# Review of a minibinder against a Holdemania massiliensis general stress protein

The starting design is a helical minibinder of 63 residues that rests its first two helices against the target, the general stress protein FMN-binding split barrel domain-containing protein from Holdemania massiliensis. All structures and outcomes here are computed, so each effect on binding is a model's estimate and not a measurement.

Target sequence: MKVLEDKKWIQGKWIKNQECSDLELRKRMDVFTDLLQRKKTMVCSYPSPTGMIISKAVYINFVENGKEIWINTDENAEFCQYLKSNKQVTGIIFDEESVCGVMLQGQAEFEQREAYIRKSWRSELNDWYPEGMFGGDFKVIHFTIQQIKVFFDSRETYIEL

Starting binder sequence: GVRAVALLHGASVETLLRRKIGRLEKSDDPEDQRRAREAMRYAQAEGFEALAREFPDVWRAAR

Backbone model:
Amino acid sequence: MKVLEDKKWIQGKWIKNQECSDLELRKRMDVFTDLLQRKKTMVCSYPSPTGMIISKAVYINFVENGKEIWINTDENAEFCQYLKSNKQVTGIIFDEESVCGVMLQGQAEFEQREAYIRKSWRSELNDWYPEGMFGGDFKVIHFTIQQIKVFFDSRETYIEL
Amino acid sequence: GVRAVALLHGASVETLLRRKIGRLEKSDDPEDQRRAREAMRYAQAEGFEALAREFPDVWRAAR
């Protein structure tokens, strides 16, 4: 785990810090872990073929190892089509009440392991995916977070995981 | 519901409803086949967004 950049908002400017203490780094990682565990949705962003940035909401099914997220999508979704030839995804989780947030950067891949697909399935989805969780229309995405930017306490800290 | 799945999975309401109608069309139950035809007729006349809002009433009317 490596701090790439750390800056603080002072008198209307972002000022780069020369060092990020172990205590401050721990606080930022705690914000990241907390947001990832308790927020149910995330906004993902990805480039279109024309260069426009596309954003969409996704539901966070579950989290493992502190930096791996599983997300549902549909075979017919534009996001699903993007992921067929691209892996780079950015996400953001923001909490308006505590005024903190985290930007996530990483790699997304289609999940093929049966146990994770089953863990992502809910019975109410049968109405919309009548061929079932393995029928081809229902897709599960495994997103591995590689870098984060944490906003907390008027400070932004960019961290490689 | 269908709209939540549409938002979160990135599928259109039309795509999701066509899957459900398609399943009913393939059913051995004549009532399911009738419901599928009525739902499709309604969607073609009023739109799939309208079918999503009126879905329980359309199914009841098809009985």

On the binder's first helix, Leu8 lies along the target strand from Lys56 to Tyr59, while His9 sits among the target's Asn72, Thr73, Asp74, Leu125, Tyr129 and Phe138. Binder residues Val2, Val5, Leu16, Arg19 and Lys20 gather around the target's Trp128. Arg19 also forms salt bridges with the target's Asp74 and Asp137, and Lys20 with its Asp127. Each mutant is built on and compared with the reference, the best design up to that point, which is initially the starting design.

Mutant 1. For R19N with K26R, the predicted verdict is strongly detrimental. Both positions are on the binder's second helix, where Arg19 pairs with the target's Asp74 and Asp137 and Lys26 only grazes its Glu131. The model cannot place this mutant reliably. A short, neutral asparagine probably cannot replace the arginine, although the pair does not separate the two mutations.

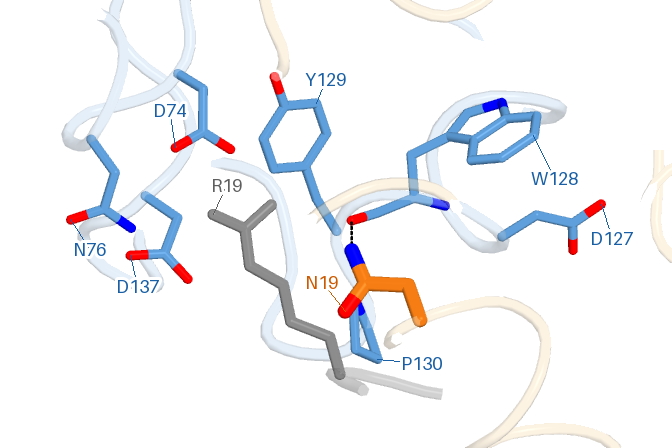
R19N near the target's Asp74, Trp128 and Asp137, with the old side chain in gray, the new one in orange and target residues in blue. The close-ups each come from a single predicted structure, whose polar contacts are dashed; the text goes by what most predictions agree on, which may be fewer bonds.

Mutant 2. G10V with R19M is flagged for a large predicted loss of affinity. Gly10, in the loop after the binder's first helix, brushes the target's Lys56 and Ala77. No dependable binding mode emerges. Methionine keeps much of arginine's length without its charge, and valine may strain the loop, so either could be responsible.

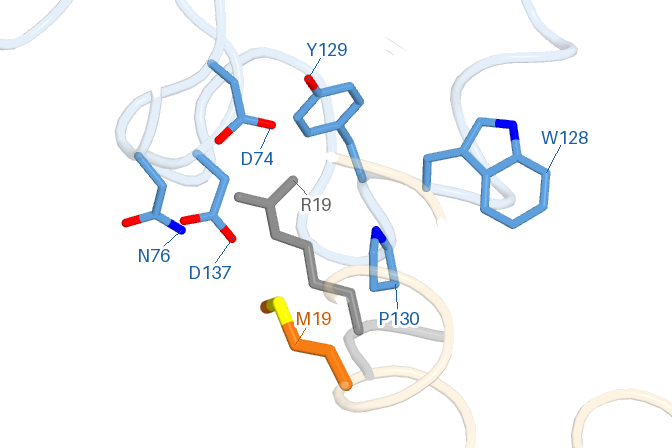
R19M laid onto the earlier design's pose, near the target's Asp74, Tyr129 and Asp137.

Mutant 3. With L16A and R23V in place, the binder is expected to hold the target far more loosely. On the reference's second helix, Leu16 leans against the target's Trp128 and Arg23 against its Pro130. Both replacements are shorter and plausibly leave those rings less covered, but the mutant's placement is too uncertain to confirm this.

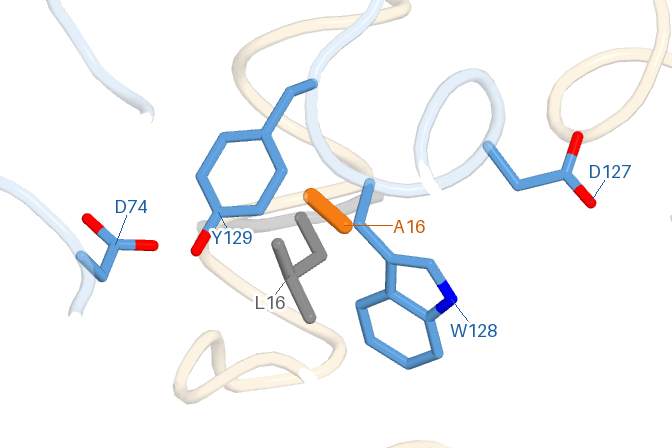
L16A near the target's Asp127, Trp128 and Tyr129.

Mutant 4. The modelled grip of the mutant carrying R19L and R23L loosens sharply, and no trustworthy complex is found. Leucine could in principle cover the target's Pro130, which both arginines touch, but it offers no charge to the neighbouring aspartates.

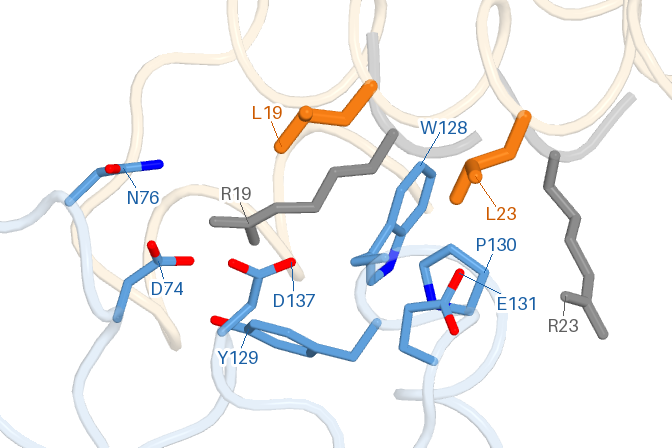
R19L and R23L laid onto the earlier design's pose, near the target's Asp74, Pro130 and Asp137.

Mutant 5. G1S with G10A is predicted to hurt binding badly, leaving the docking uncertain. The binder's Gly1 only skims the target's Trp128, and Gly10 is just as lightly engaged, so the contacts do not explain the loss. The loop may need a backbone shape that favors glycine, but neither mutation is tested alone.

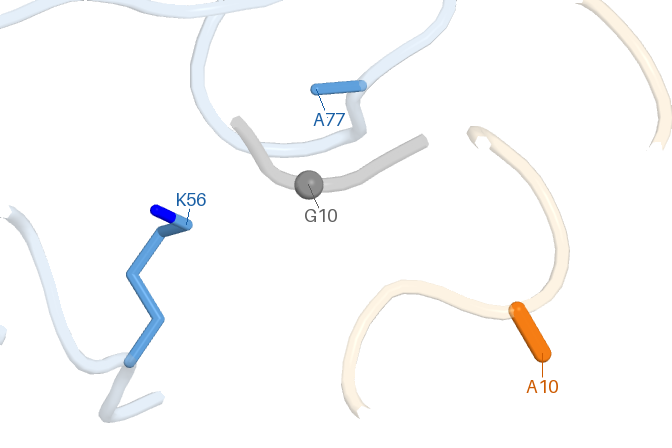
G10A laid onto the earlier design's pose, near the target's Lys56 and Ala77.

Mutant 6. The computed effect of K20R with E25Q is greatly reduced target engagement. On the binder's second helix, Lys20 pairs with the target's Asp127 and lies against Trp128, while Glu25 has no lasting contact. Arginine preserves the charge, yet the model finds no convincing arrangement. Its broader tip may fit poorly beside Trp128, though the glutamine could also contribute.

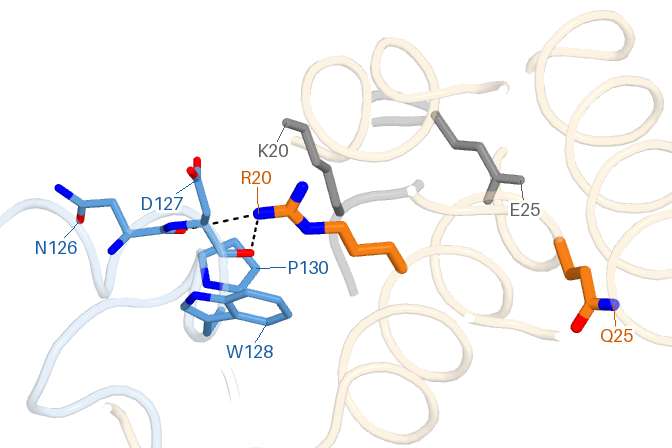
K20R and E25Q, with the target's Asn126, Asp127, Trp128 and Pro130.

Mutant 7. For A4R with K20L, the predicted verdict is beneficial. Ala4, on the binder's first helix, has no regular partner, whereas Arg4 just reaches the target's Tyr59. Leu20 gives up the lysine's salt bridge and rests against the target's Asp127 and Trp128. A compact hydrophobic side chain plausibly suits the tryptophan ring, but the credit belongs to the pair. This mutant becomes the reference.

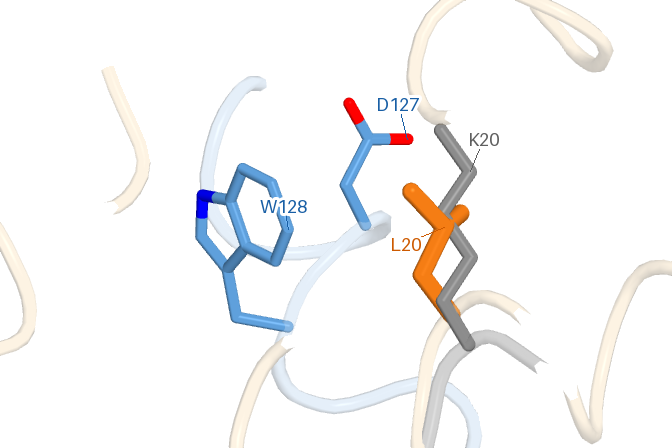
K20L beside the target's Asp127 and Trp128.

Mutant 8. L20F is flagged for a steep drop in predicted affinity. Leucine's contacts with the target's Asp127 and Trp128 give way to a complex the model cannot resolve. Hydrophobicity alone appears insufficient here, perhaps because a rigid ring is too bulky. Leu20 stays.

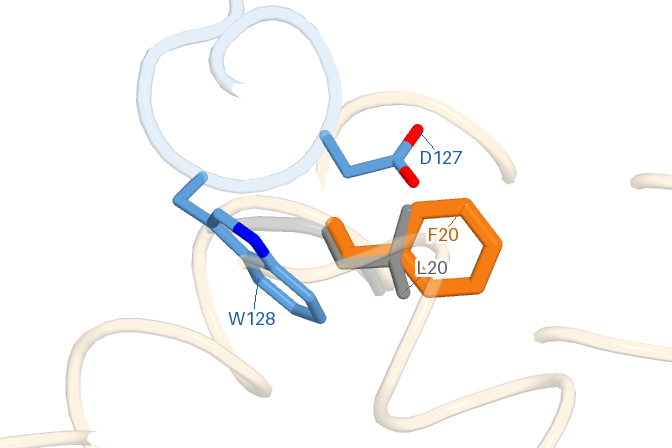
L20F laid onto the earlier design's pose, beside the target's Asp127 and Trp128.

Mutant 9. With R23K in place, the binder is expected to bind more tightly. In the current reference, Arg23 forms a salt bridge with the target's Asp127 and touches Pro130, and lysine does the same. The contacts therefore do not explain the gain, though the slimmer side chain may fit more easily. Lys23 is carried forward.

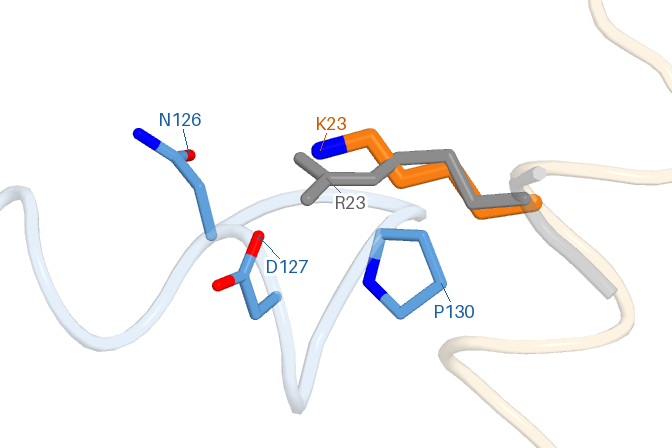
R23K near the target's Asn126, Asp127 and Pro130.

Mutant 10. The modelled grip of the mutant carrying E25Q and A50D tightens. Neither position, on the binder's second and fourth helices respectively, engages the target before or after. Instead, Arg35 on the third helix gains a salt bridge to the target's Asp127, which suggests an indirect effect on how the helices sit. Both mutations join the reference. Gln25 is acceptable in this setting, which casts more suspicion on Arg20 in mutant 6.

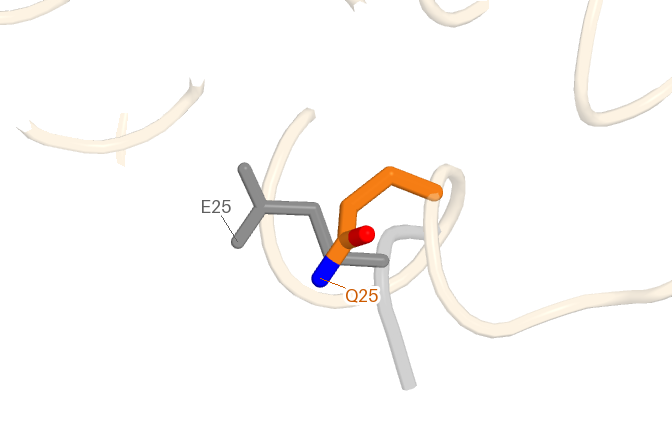
E25Q, with no target residue close enough to be drawn.

Mutant 11. D57A is predicted to be roughly neutral for binding. The position is on the binder's fifth helix, and neither aspartate nor alanine maintains contact with the target, consistent with the lack of effect. The reference keeps Asp57.

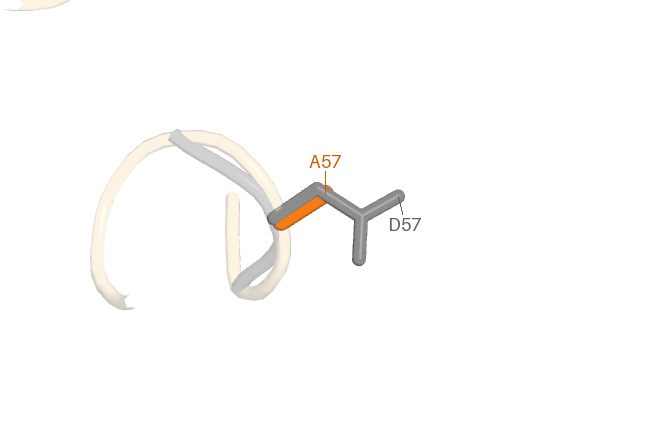
D57A, with no target residue close enough to be drawn.

Mutant 12. The computed effect of G10V with R19D is far weaker target engagement. The reference's Arg19 now hydrogen-bonds to the backbone of the target's Trp128, besides pairing with Asp74 and Asp137. The mutant docks differently, with both Val10 and Asp19 disengaged. Repulsion between Asp19 and the target's aspartates is a likely cause, although valine may share the blame.

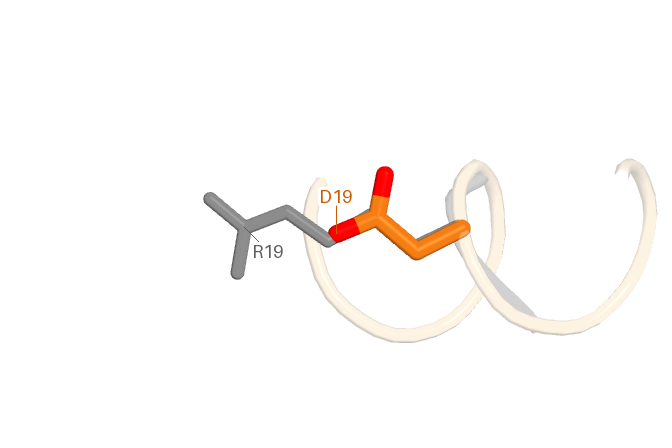
R19D with the old binder laid onto the new pose, where no target residue is close enough to be drawn.

Mutant 13. For R35A, the predicted verdict is strongly detrimental. Alanine on the binder's third helix loses the salt bridge to the target's Asp127, and the binder's Arg19 also loses its hydrogen bond to the Trp128 backbone. Arg35 thus seems to steady this part of the interface beyond its own contact, and it is retained.

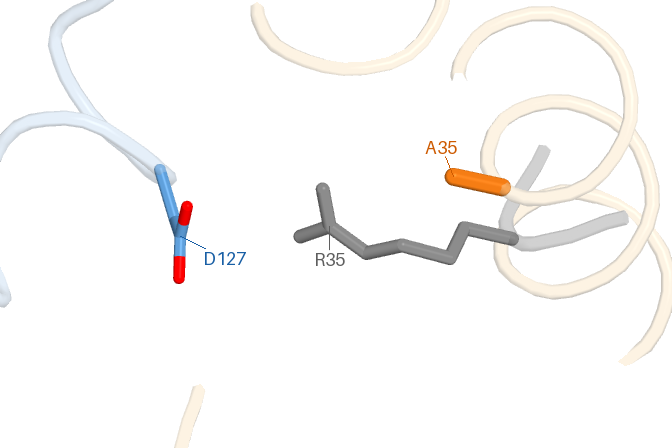
R35A near the target's Asp127.

Mutant 14. R19N on its own is flagged for a large predicted loss of affinity. The arginine's network with the target's Asp74, Asp137 and Trp128 gives way to an unreliable placement. This isolates a mutation from mutant 1, albeit on a later reference, and suggests that a short polar group cannot substitute for a long charged one.

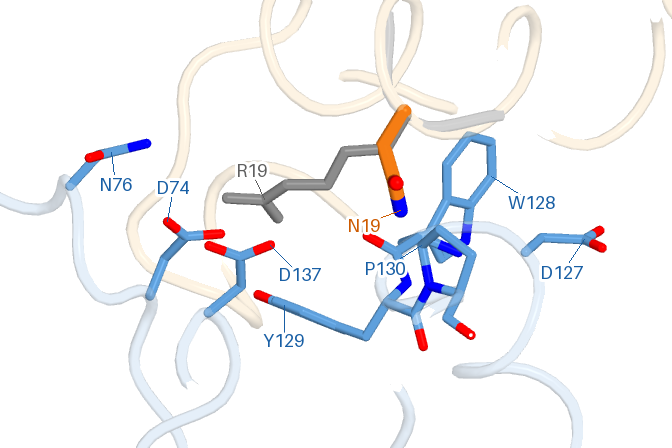
R19N laid onto the earlier design's pose, near the target's Asp74, Trp128 and Asp137.

Mutant 15. With R19I in place, the binder is expected to bind much more loosely, and the model settles on no clear complex. Arginine lies along the target's Trp128, Tyr129 and Pro130 while reaching the aspartates, and isoleucine could supply only nonpolar contact. Every replacement tried here removes the positive charge, which is probably the common problem.

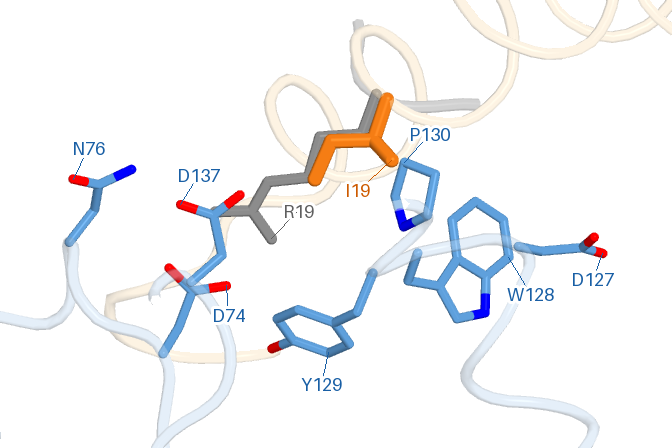
R19I laid onto the earlier design's pose, near the target's Asp74, Tyr129 and Asp137.

Mutant 16. The modelled grip of the mutant carrying H9F and L16W loosens drastically, with no credible docking. The binder's His9 hydrogen-bonds to the target's Tyr129, and its backbone bonds to Thr73 and Asp74. Phenylalanine lacks the polar ring atoms, while tryptophan at position 16 may crowd the target's Trp128. Either could account for the result.

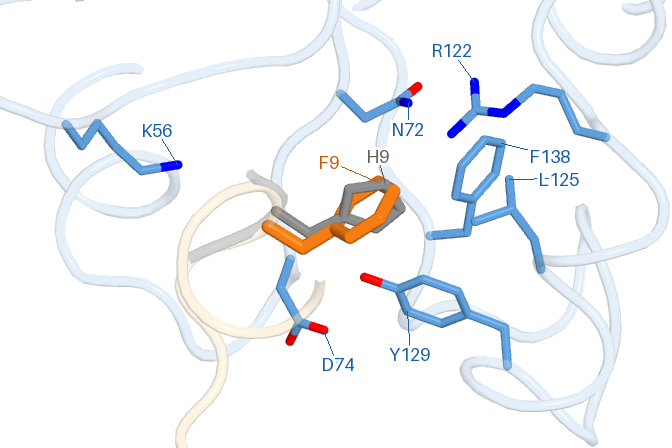
H9F among the target's Asn72, Asp74, Leu125, Tyr129 and Phe138.

Mutant 17. A11N is predicted to hurt binding. Ala11, in the binder's first connecting loop, touches the target's Asp74. Asparagine keeps that contact and adds a hydrogen bond, but the binder's His9 loses touch with the target's Phe138. The new bond may come at the cost of unseating the histidine, and Ala11 stays.

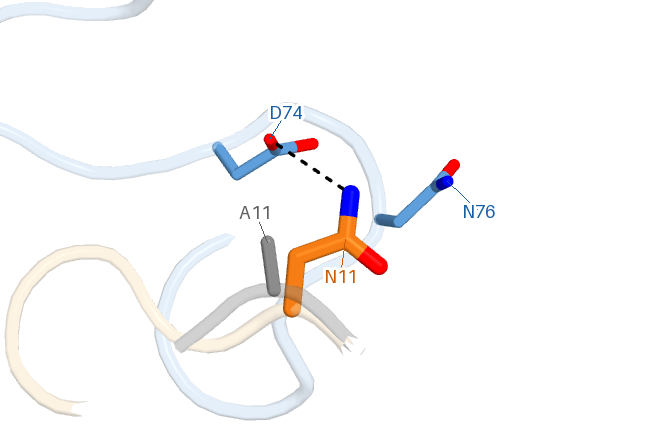
A11N beside the target's Asp74 and Asn76.

Mutant 18. The computed effect of A11Y with L20K is a severe reduction in target engagement, with the binder's position left undetermined. Tyrosine may be too large beside the target's Asp74, and lysine removes the leucine from Asp127 and Trp128. Since the starting design docks with Lys20, tyrosine is the likelier culprit, though it is not isolated.

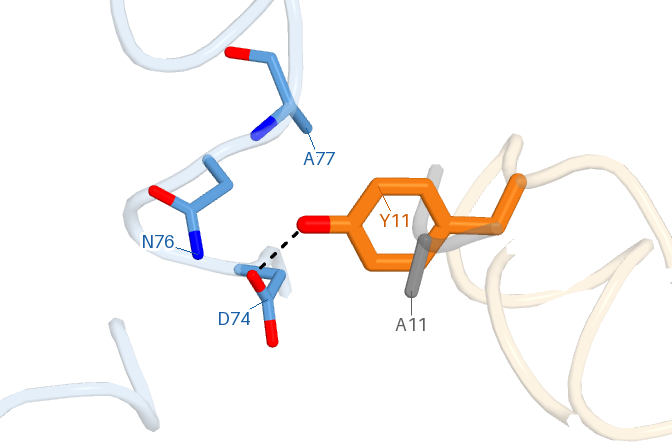
A11Y near the target's Asp74, Asn76 and Ala77.

The best design overall is mutant 10, which carries A4R, K20L, R23K, E25Q and A50D. It is predicted to bind far better than the starting design, and its interface is modelled with confidence.

Final binder sequence: GVRRVALLHGASVETLLRRLIGKLQKSDDPEDQRRAREAMRYAQAEGFEDLAREFPDVWRAAR

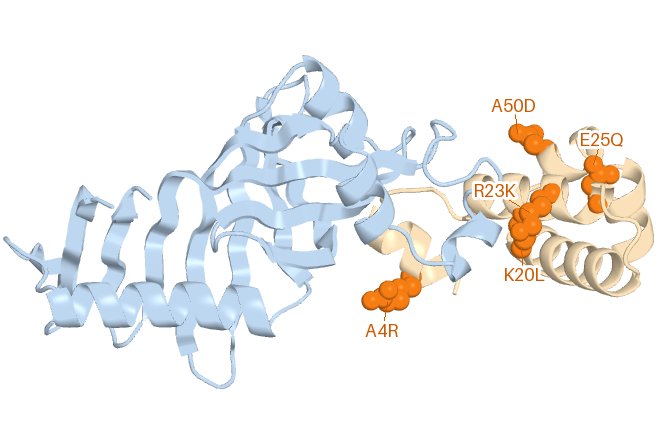
The whole final complex, with the target in pale blue, the binder in pale orange and side chains that differ from the start as orange spheres.

The predictions favor a binder that surrounds the target's Trp128 with aliphatic side chains and meets the nearby aspartates with positive charge. The firmest evidence is for Arg19, which engages the target's Asp74, Asp137 and Trp128 backbone, and Arg35, which pairs with Asp127. The binder's Val2, Val5, Leu16 and Leu20 cover Trp128. Lysine is preferred to arginine at position 23, where in the final model it touches the target's Pro130 and hydrogen-bonds to the Asn126 backbone.

The favored design also keeps Leu8 against the target's Val58 and Tyr59, His9 in its pocket beside Tyr129, and the small Gly10 and Ala11 in the loop. Leu8 is never mutated, and the evidence for His9, Gly10 and Leu16 comes only from paired mutations. The predictions argue against neutral or acidic residues at position 19, alanine at 35, phenylalanine at 20 and larger side chains at 11, even one that adds a hydrogen bond.